# A nanobody against an acidic face of ThiS

The problem at this site is to cover greasy side chains that lie among charged ones. On this face of the thiamine biosynthesis protein ThiS from Epsilonproteobacteria, leucines and a methionine share the surface with glutamates, aspartates, an arginine and exposed backbone. A binder has to shield the hydrocarbon from water without stranding the polar groups beside it.

Target sequence: MLVCDGVNGMKKVWINGEEREFLDALTLLEMIESLGIMEKVMAAAVNTQIIKQAEWGAFIPKAGDRIELLQFVGGGER

Starting nanobody: EVQLVESGGGVVQPGGSLRLSCAASGSDFSIQDSAWYRQAPGKQRELVALITSGGTTRSADSVKGRFTISRVNAKDTVYLQMNSLRPEDTALYYCYMALWIDGRYRGYWGQGTLVTVSS

In silico complex, binder last:
């Protein structure tokens, strides 16, 4: 059985500048839900490219991807 | 140490059902994300279904509507309910869990449980 970081069932990605590990099969939507912030995220970009919310459920980030999640909570809180 | 034990595999007729279980045991941990994969002879291992820490589930297109993943946290167990089984579902089924343990996420694979669908 081949064993590497991305092949060992987990992948590392960057979320807002922090490295995180996830199950390698997770879509962007599933990552956002796994982080517990689904209601807070207004926009997502992967490697500077905007991923529309309708596409989050079909987009699977790769190891090393840089994901930026933009959260707008009532226009006044971080 | 953490161990994953799969069970529930076996031989079943087409159209039949099986329920696979994957129980995690060991010292303090919490289950985060879990998945079932399968590998038929001569094929690559493929995702069958997953469940996130938030409870969202997804199944592969080839099994959608027939297989359902679920989790019972009180038992540290993830299940795969397999209905309307077809011969092409024959494979070695593997459980995978991402656990939070000792302040880190760590991934574990089970040993596999064989499902054979034949008439």
């Amino acid at each position: 059985m081949l064993v590497c970081d991305g092949v060992n069932g987990m992948k590392k990605v960057w979320i807002n500048g922090e490295e995180r590990e996830f199950l390698d099969a997770l879509t962007l939507l599933e990552m956002i839900e796994s982080l517990g912030i689904m209601e807070k995220v207004m926009a997502a970009a992967v490697n500077t490219q905007i991923i529309k919310q309708a596409e989050w459920g079909a987009f699977i980030p790769k190891a090393g991807d840089r994901i930026e999640l933009l959260q707008f909570v009532g226009g006044g809180e971080r | 140490e953490v161990q994953l034990v799969e069970s529930g595999g076996g031989v079943v007729q087409p159209g039949g059902s099986l329920r696979l279980s994957c129980a995690a045991s060991g010292s303090d941990f919490s289950i985060q994300d879990s998945a079932w994969y399968r590998q038929a002879p001569g094929k690559q291992r493929e995702l069958v279904a997953l469940i996130t820490s938030g409870g969202t589930t997804r199944s592969a297109d080839s099994v959608k509507g027939r297989f359902t993943i679920s989790r019972v946290n009180a038992k540290d167990t993830v299940y795969l309910q397999m209905n309307s089984l077809r011969p092409e579902d024959t494979a070695l089924y593997y459980c995978y869990m991402a656990l939070w343990i000792d302040g880190r996420y760590r991934g574990y694979w089970g040993q596999g449980t064989l499902v054979t669908v034949s008439s």

Numbering runs sequentially along each chain and follows no antibody scheme. Every structure here is a model, and every effect on binding comes from a calculation on the interface, not from an experiment.

At the start, binder Asp33, Ala35, Leu47, Leu50 and Tyr96 gather around the target's Leu23–Leu26 stretch, and framework Tyr37 hydrogen-bonds to target Asp24. CDR2 meets the helix bearing target Glu30, Glu33 and Ser34, while CDR3 reaches target Met10 and Arg20. Each mutant is made from, and compared with, the best design so far, called the incumbent.

## The CDR loops around target Leu26 and Glu30

The first mutant is Q32K+T52L+A98Q. Binder Thr52 in CDR2 rests against target Glu30, while Gln32 in CDR1 and Ala98 in CDR3 have no lasting contact. Predicted affinity rises, and this becomes the incumbent. Leu52 reaches target Leu26 as well as Glu30, Gln98 hydrogen-bonds to the backbone of target Glu21, and Lys32 remains unengaged. Binder Leu50 loses target Ala25, and Ser53 loses its bond to the Ser34 backbone. The added nonpolar cover and the new hydrogen bond may outweigh those losses, but no single substitution can be credited.

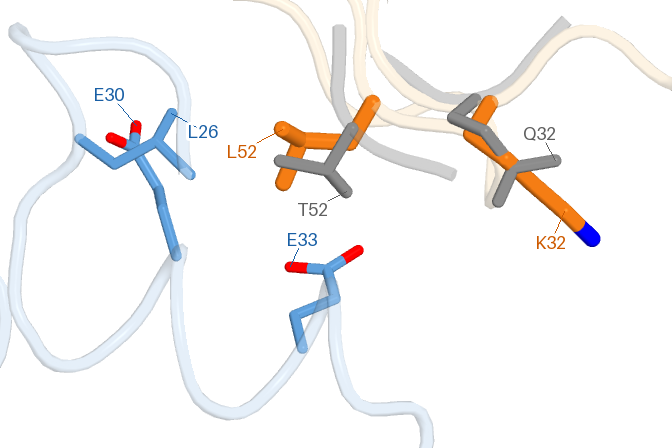
T52L and Q32K near target Leu26, Glu30 and Glu33, with old side chains in gray, new ones in orange and target residues in blue. These views use one predicted model apiece and draw its polar contacts as dashes; some don't hold up in repeat predictions, and the text doesn't count them.

A35L+L52N enlarges the CDR1 alanine that lies against target Leu23 and puts an amide in place of the leucine covering Leu26 and Glu30. It ranks far lower, and the calculation finds no reliable placement for it. Crowding near Leu23 is plausible, as is lost cover over Leu26.

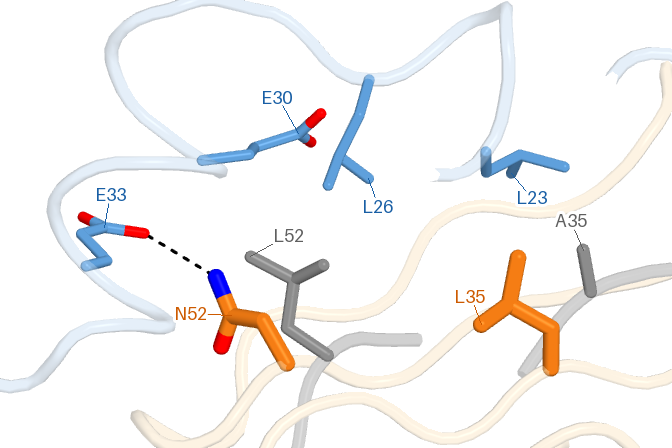
L52N and A35L with target Leu23, Leu26, Glu30 and Glu33.

In L50Y+Y105L+G107V, CDR2's Leu50 starts against target Leu26, CDR3's Tyr105 lies along Arg20, and Gly107 only grazes Val3 and Met10. The calculation disfavors the trio and leaves its orientation uncertain. A ring may be too bulky at 50, although either CDR3 change could contribute.

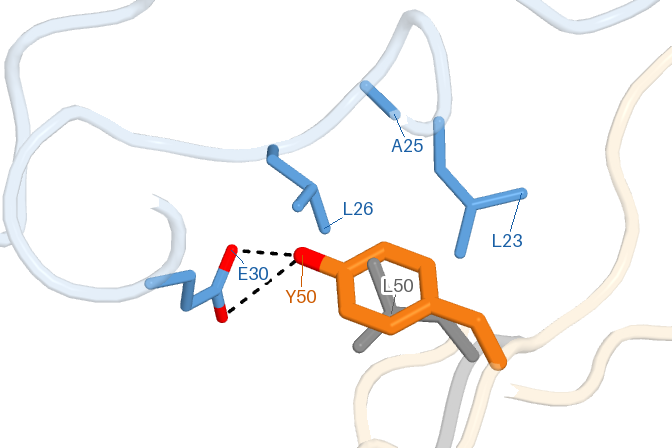
L50Y beside target Leu23, Ala25, Leu26 and Glu30.

T56Y+R58L+Y105Q replaces a CDR2 threonine that brushes target Glu33, the tyrosine along Arg20, and CDR2's Arg58, which both hydrogen-bonds to the Ala25 backbone and forms a salt bridge with Glu30. Predicted affinity falls steeply, with no dependable model of the complex. Leucine can make neither of the arginine's polar interactions, which makes R58L a suspect among the three.

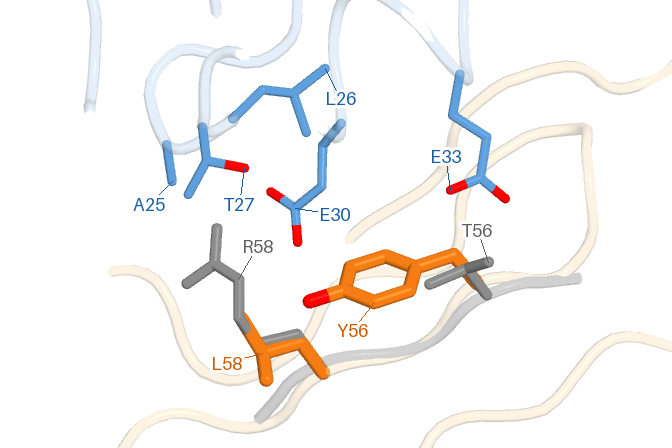
R58L and T56Y, overlaid on the earlier design's pose, with target Ala25, Leu26, Thr27, Glu30 and Glu33.

K32Y+L52T puts a ring at the unengaged binder position 32 and returns Leu52, over target Leu26 and Glu30, to threonine. The pair is strongly disfavored, and its binding mode is unresolved. The starting design has a well-defined interface with Thr52, so suspicion falls on the tyrosine or the combination.

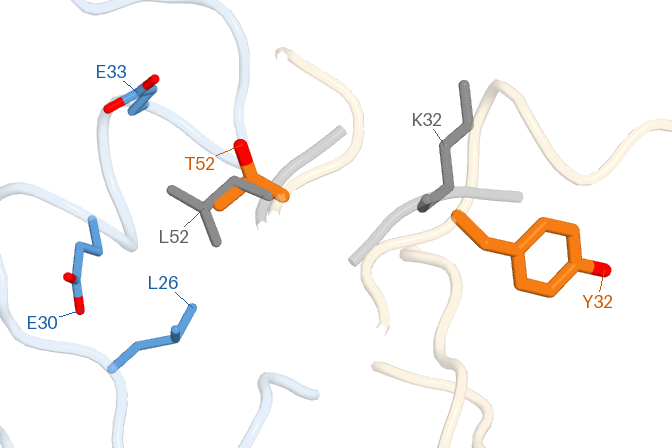
L52T and K32Y, superimposed on the earlier design's pose, near target Leu26, Glu30 and Glu33.

R58K keeps the positive charge on the binder residue that links the target's Ala25 backbone to Glu30. The mutant ranks far lower and cannot be placed with confidence. Since nothing else changes, charge alone appears insufficient. Arginine's flat guanidinium offers several hydrogen-bond donors and can span two acceptors in a way that lysine's shorter, single-amine side chain probably cannot.

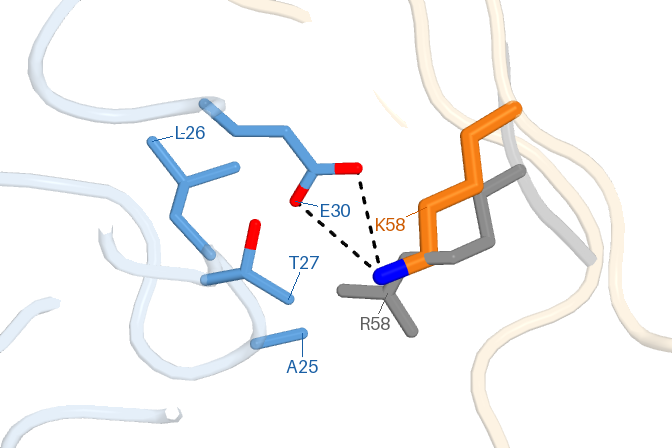
R58K with target Ala25, Leu26, Thr27 and Glu30.

## CDR1 and CDR2 along the target helix

D33L removes a CDR1 carboxylate that sits against target Leu23 and hydrogen-bonds to Ser34. Predicted affinity rises, making this the new incumbent. Leu33 contacts target Leu26 and Ser34, and the nanobody settles into a shifted position. Binder Tyr37 gains target Leu23 and a bond to the Ala25 backbone, while Gln98 trades the backbone of Glu21 for that of Ser34. Binder Ala35 releases Leu23, and Leu52 releases Leu26. The likely benefit is that hydrocarbon replaces a charge that was costly to bury beside leucines on an already acidic surface.

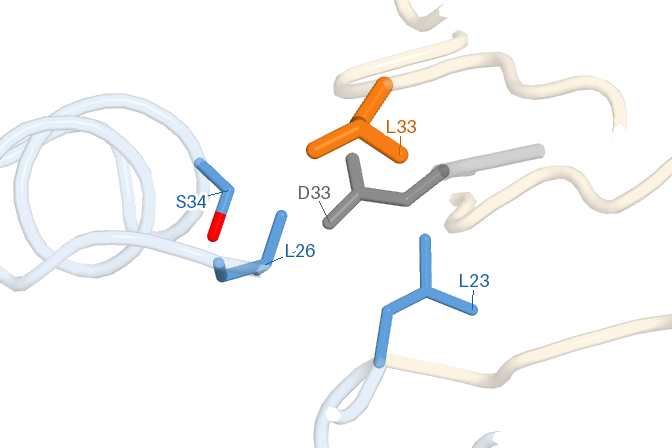
D33L among target Leu23, Leu26 and Ser34.

L52N is now tried alone, with binder Leu52 lying across target Glu30 and Glu33. The ranking is essentially unchanged, and leucine stays. Asn52 hydrogen-bonds to Glu33, apparently a fair exchange for the lost packing. This casts suspicion on A35L in the earlier pair, though the interface has shifted since then.

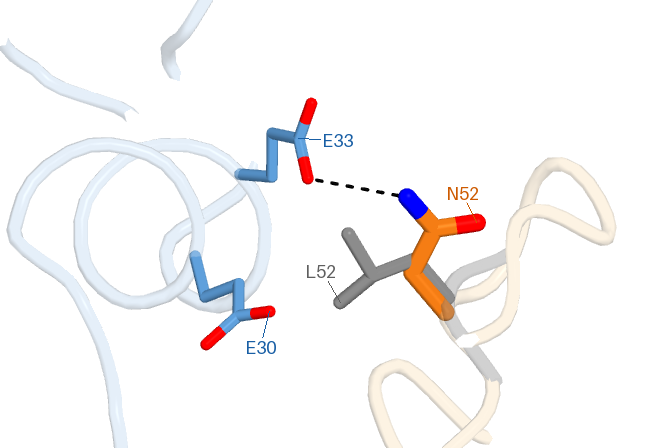
L52N next to target Glu30 and Glu33.

L50F enlarges a binder leucine that now leans on target Glu30. The calculation strongly disfavors it and yields no trustworthy complex. Phenylalanine preserves the hydrophobic character, so shape is the likely trouble, in keeping with the earlier mutant carrying Tyr50.

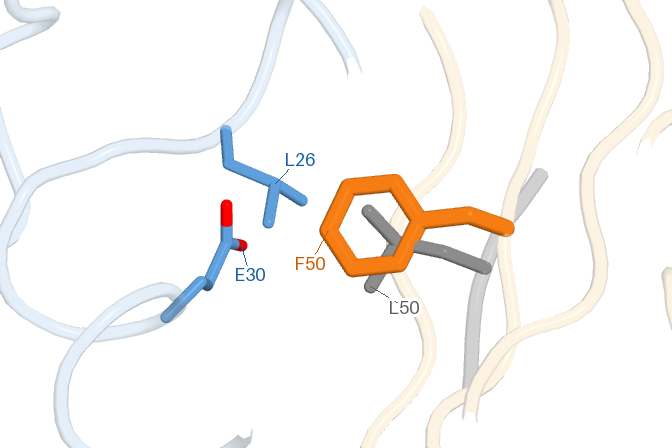
L50F beside target Leu26 and Glu30.

## The rim of the site and its CDR2 anchor points

K32L+Y105G alters a binder lysine that skims target Ser34 and a tyrosine that now lies against Leu35 and hydrogen-bonds to its backbone. This mutant ranks lower. Leu32 does settle against Ser34, but Gly105 retains only a faint contact with Arg20. The new packing probably fails to repay the loss of the tyrosine's contacts, and glycine may also loosen CDR3.

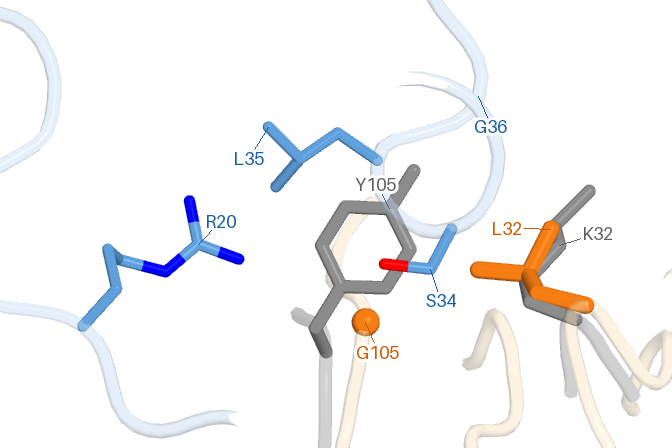
Y105G and K32L with target Arg20, Ser34, Leu35 and Gly36.

L52I+R58P changes the binder leucine over target Glu30 and Glu33, together with the arginine joining Ala25 to Glu30. Predicted affinity falls sharply, and no convincing arrangement emerges. Proline has no hydrogen-bond donor and may distort the local backbone, so it seems a likelier cause than the leucine isomer.

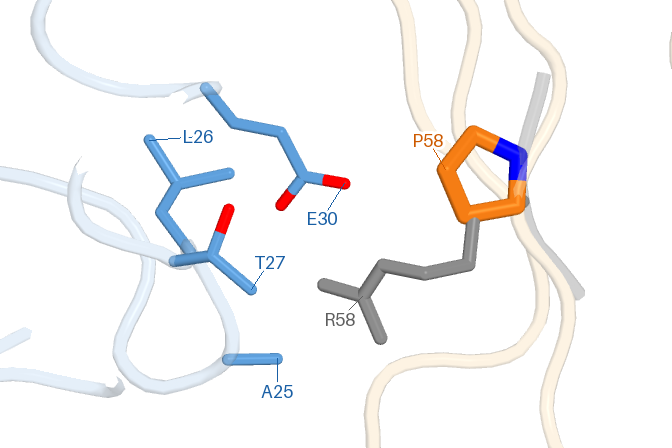
R58P, laid over the earlier design's pose, with target Ala25, Leu26, Thr27 and Glu30.

G54R+Y105D introduces two charges, one at a CDR2 glycine with no regular partner and one at the tyrosine holding target Leu35. The calculation favors the pair, which takes over as incumbent. Arg54 forms a salt bridge with target Glu39, and Asp105 forms another with target Arg20. Complementary charges at the rim, where they can stay partly hydrated, plausibly more than replace the tyrosine's contacts. Their separate shares are unknown.

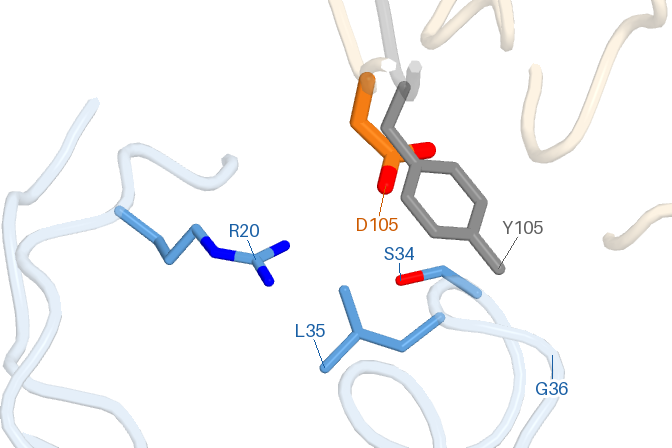
Y105D near target Arg20, Ser34, Leu35 and Gly36.

By now binder Lys32 hydrogen-bonds to the target's Ser34 backbone. K32R+R58M replaces it along with the arginine bonded to Ala25 and Glu30. The result is a much lower rank and an ill-defined complex. Methionine is long and flexible like arginine but lacks its charge and donors, which could explain the result whatever Arg32 does.

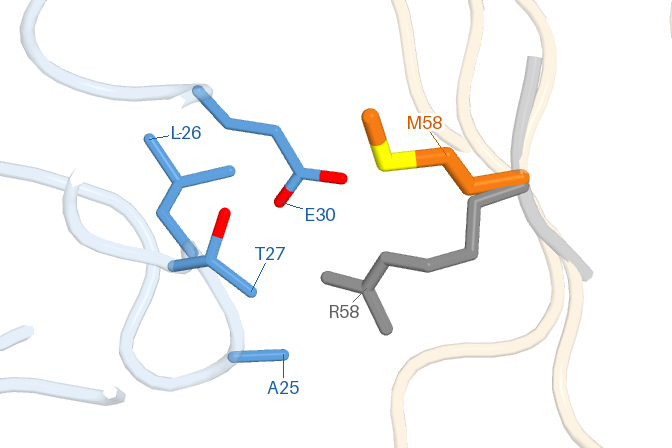
R58M, placed on the earlier design's pose, with target Ala25, Leu26, Thr27 and Glu30.

## CDR1 and CDR2 near target Glu30 and Ser34

L50T puts a smaller, polar side chain where binder Leu50 meets target Glu30. Predicted affinity falls, even though Thr50 hydrogen-bonds to that glutamate. The bond probably does not make up for the lost nonpolar bulk. Considered with the aromatic mutants, this suggests a space that suits leucine's size and shape.

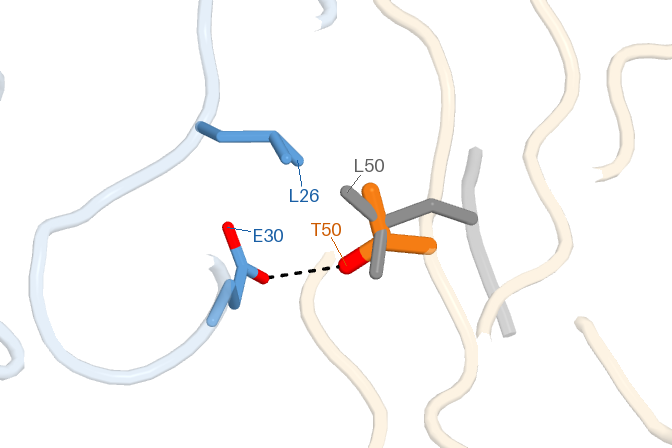
L50T with target Leu26 and Glu30.

S30T adds a methyl group to a CDR1 serine that has no persistent contact with the target. The calculation is indifferent, and serine is kept. Thr30 finds no partner either, as expected for a position outside the interface.

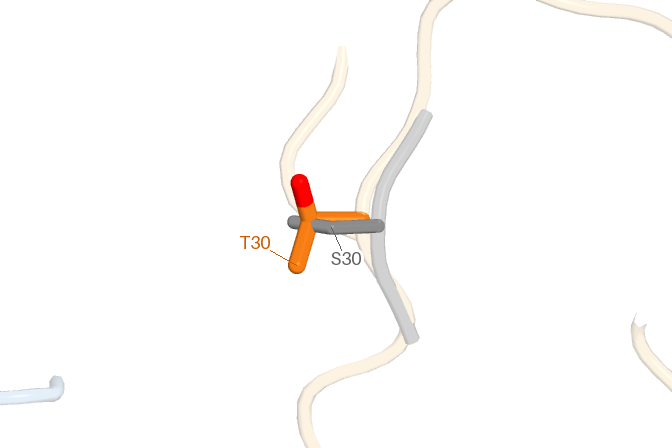
S30T, with no target residue near enough to be drawn.

L33F+L52A enlarges the binder leucine on target Leu26 and trims the one across Glu30 and Glu33. The combination is disfavored. Phe33 spreads over Leu26, Glu30 and Ser34, whereas Ala52 keeps only a glancing contact with Glu33. Alanine offers neither leucine's packing nor asparagine's hydrogen bond, which may be the cost, though the ring could also fit poorly despite its wider reach.

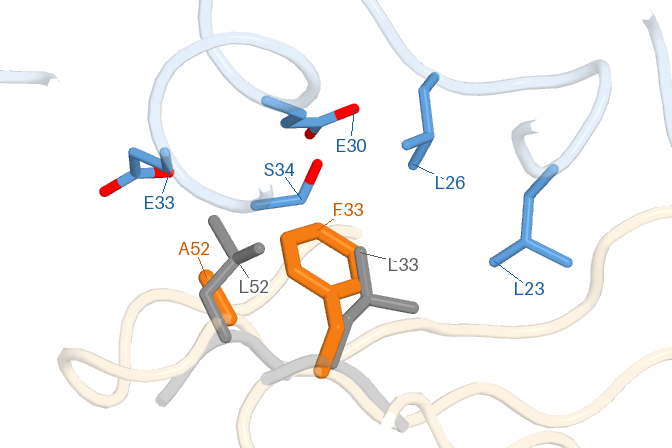
L33F and L52A amid target Leu23, Leu26, Glu30, Glu33 and Ser34.

K32F+R58H puts rings in place of the binder lysine bonded to the target's Ser34 backbone and the arginine bonded to Ala25 and Glu30. It ranks far below the incumbent, with no credible docked structure. The side chain of phenylalanine cannot donate a hydrogen bond, and histidine is short and mostly neutral, so both sites probably lose their polar links.

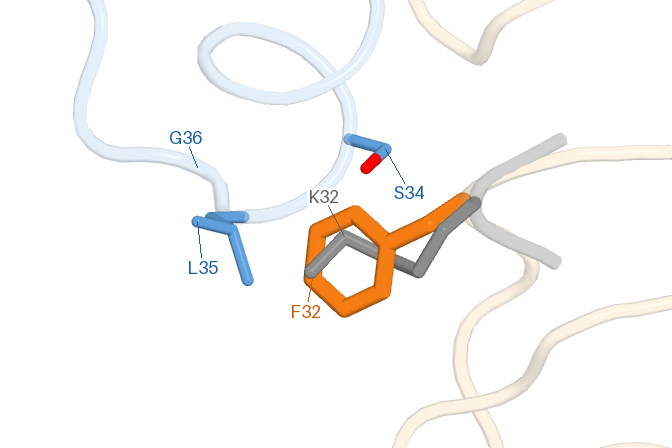
K32F beside target Ser34, Leu35 and Gly36.

## CDR3 and the contacts across the site

Y96A+Q98L changes two CDR3 residues. Tyr96 covers target Met10 and Leu23, and Gln98 hydrogen-bonds to both the backbone and side chain of Ser34. Predicted affinity drops a long way, and the nanobody's position becomes uncertain. Removing the ring likely uncovers a hydrophobic patch, while leucine cannot satisfy the serine. Either loss might be enough.

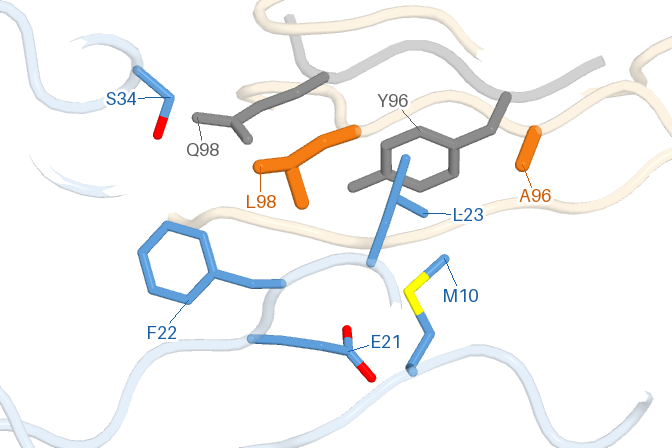
Q98L and Y96A with target Met10, Glu21, Phe22, Leu23 and Ser34.

R58I+D105S replaces the binder arginine spanning target Ala25 and Glu30 and the aspartate paired with Arg20. The calculation heavily disfavors this mutant and settles on no reliable geometry. Neither new side chain is charged, so the loss of two salt bridges and a backbone hydrogen bond is the natural inference.

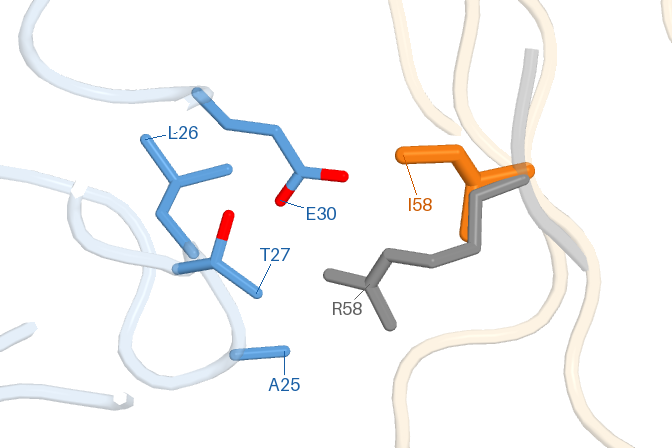
R58I, overlaid on the earlier design's pose, with target Ala25, Leu26, Thr27 and Glu30.

## The resulting design

The best design is the incumbent established by G54R+Y105D, carrying Q32K+D33L+T52L+G54R+A98Q+Y105D in all. It ranks far above the starting nanobody and has a confidently modelled interface, though whether it really binds is unknown.

Final nanobody: EVQLVESGGGVVQPGGSLRLSCAASGSDFSIKLSAWYRQAPGKQRELVALILSRGTTRSADSVKGRFTISRVNAKDTVYLQMNSLRPEDTALYYCYMQLWIDGRDRGYWGQGTLVTVSS

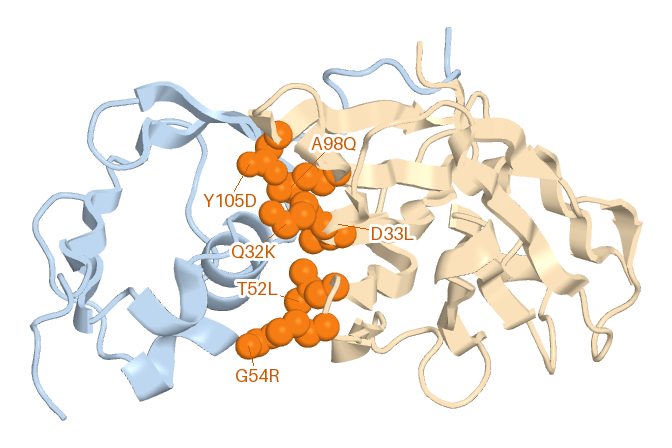
The whole final complex, with the target in pale blue, the binder in pale orange and side chains that differ from the start as orange spheres.

## What this surface wants

The predictions favor a nonpolar center. Binder Leu33 covers target Leu26 and is the one improvement traced to a single substitution. Binder Tyr37, Tyr96 and Trp109 surround target Leu23, the latter two also covering Met10, and Leu47 meets Ala25. Leucine is preferred at binder position 50, against target Glu30, while position 52 accepts leucine or asparagine about equally.

Around that center, the predictions favor closely matched polar partners. The clearest is binder Arg58, which joins the target's Ala25 backbone to Glu30. Every mutant lacking it ranks far lower, including the lone change to lysine. Binder Lys32 and Gln98 hydrogen-bond to target Ser34, and Tyr37 does so to Asp24 and the Ala25 backbone. At the rim, Arg54 opposite target Glu39 and Asp105 opposite Arg20 are favored as a pair. Framework Arg45 also reaches target Asp5 and Asn8, but its contribution is untested.

The calculations argue against replacing Arg58, returning aspartate to binder position 33, or putting a ring or threonine at 50. On weaker evidence from combined substitutions, they also discourage added bulk at 35, rings at 32, and removing Tyr96 and Gln98 together.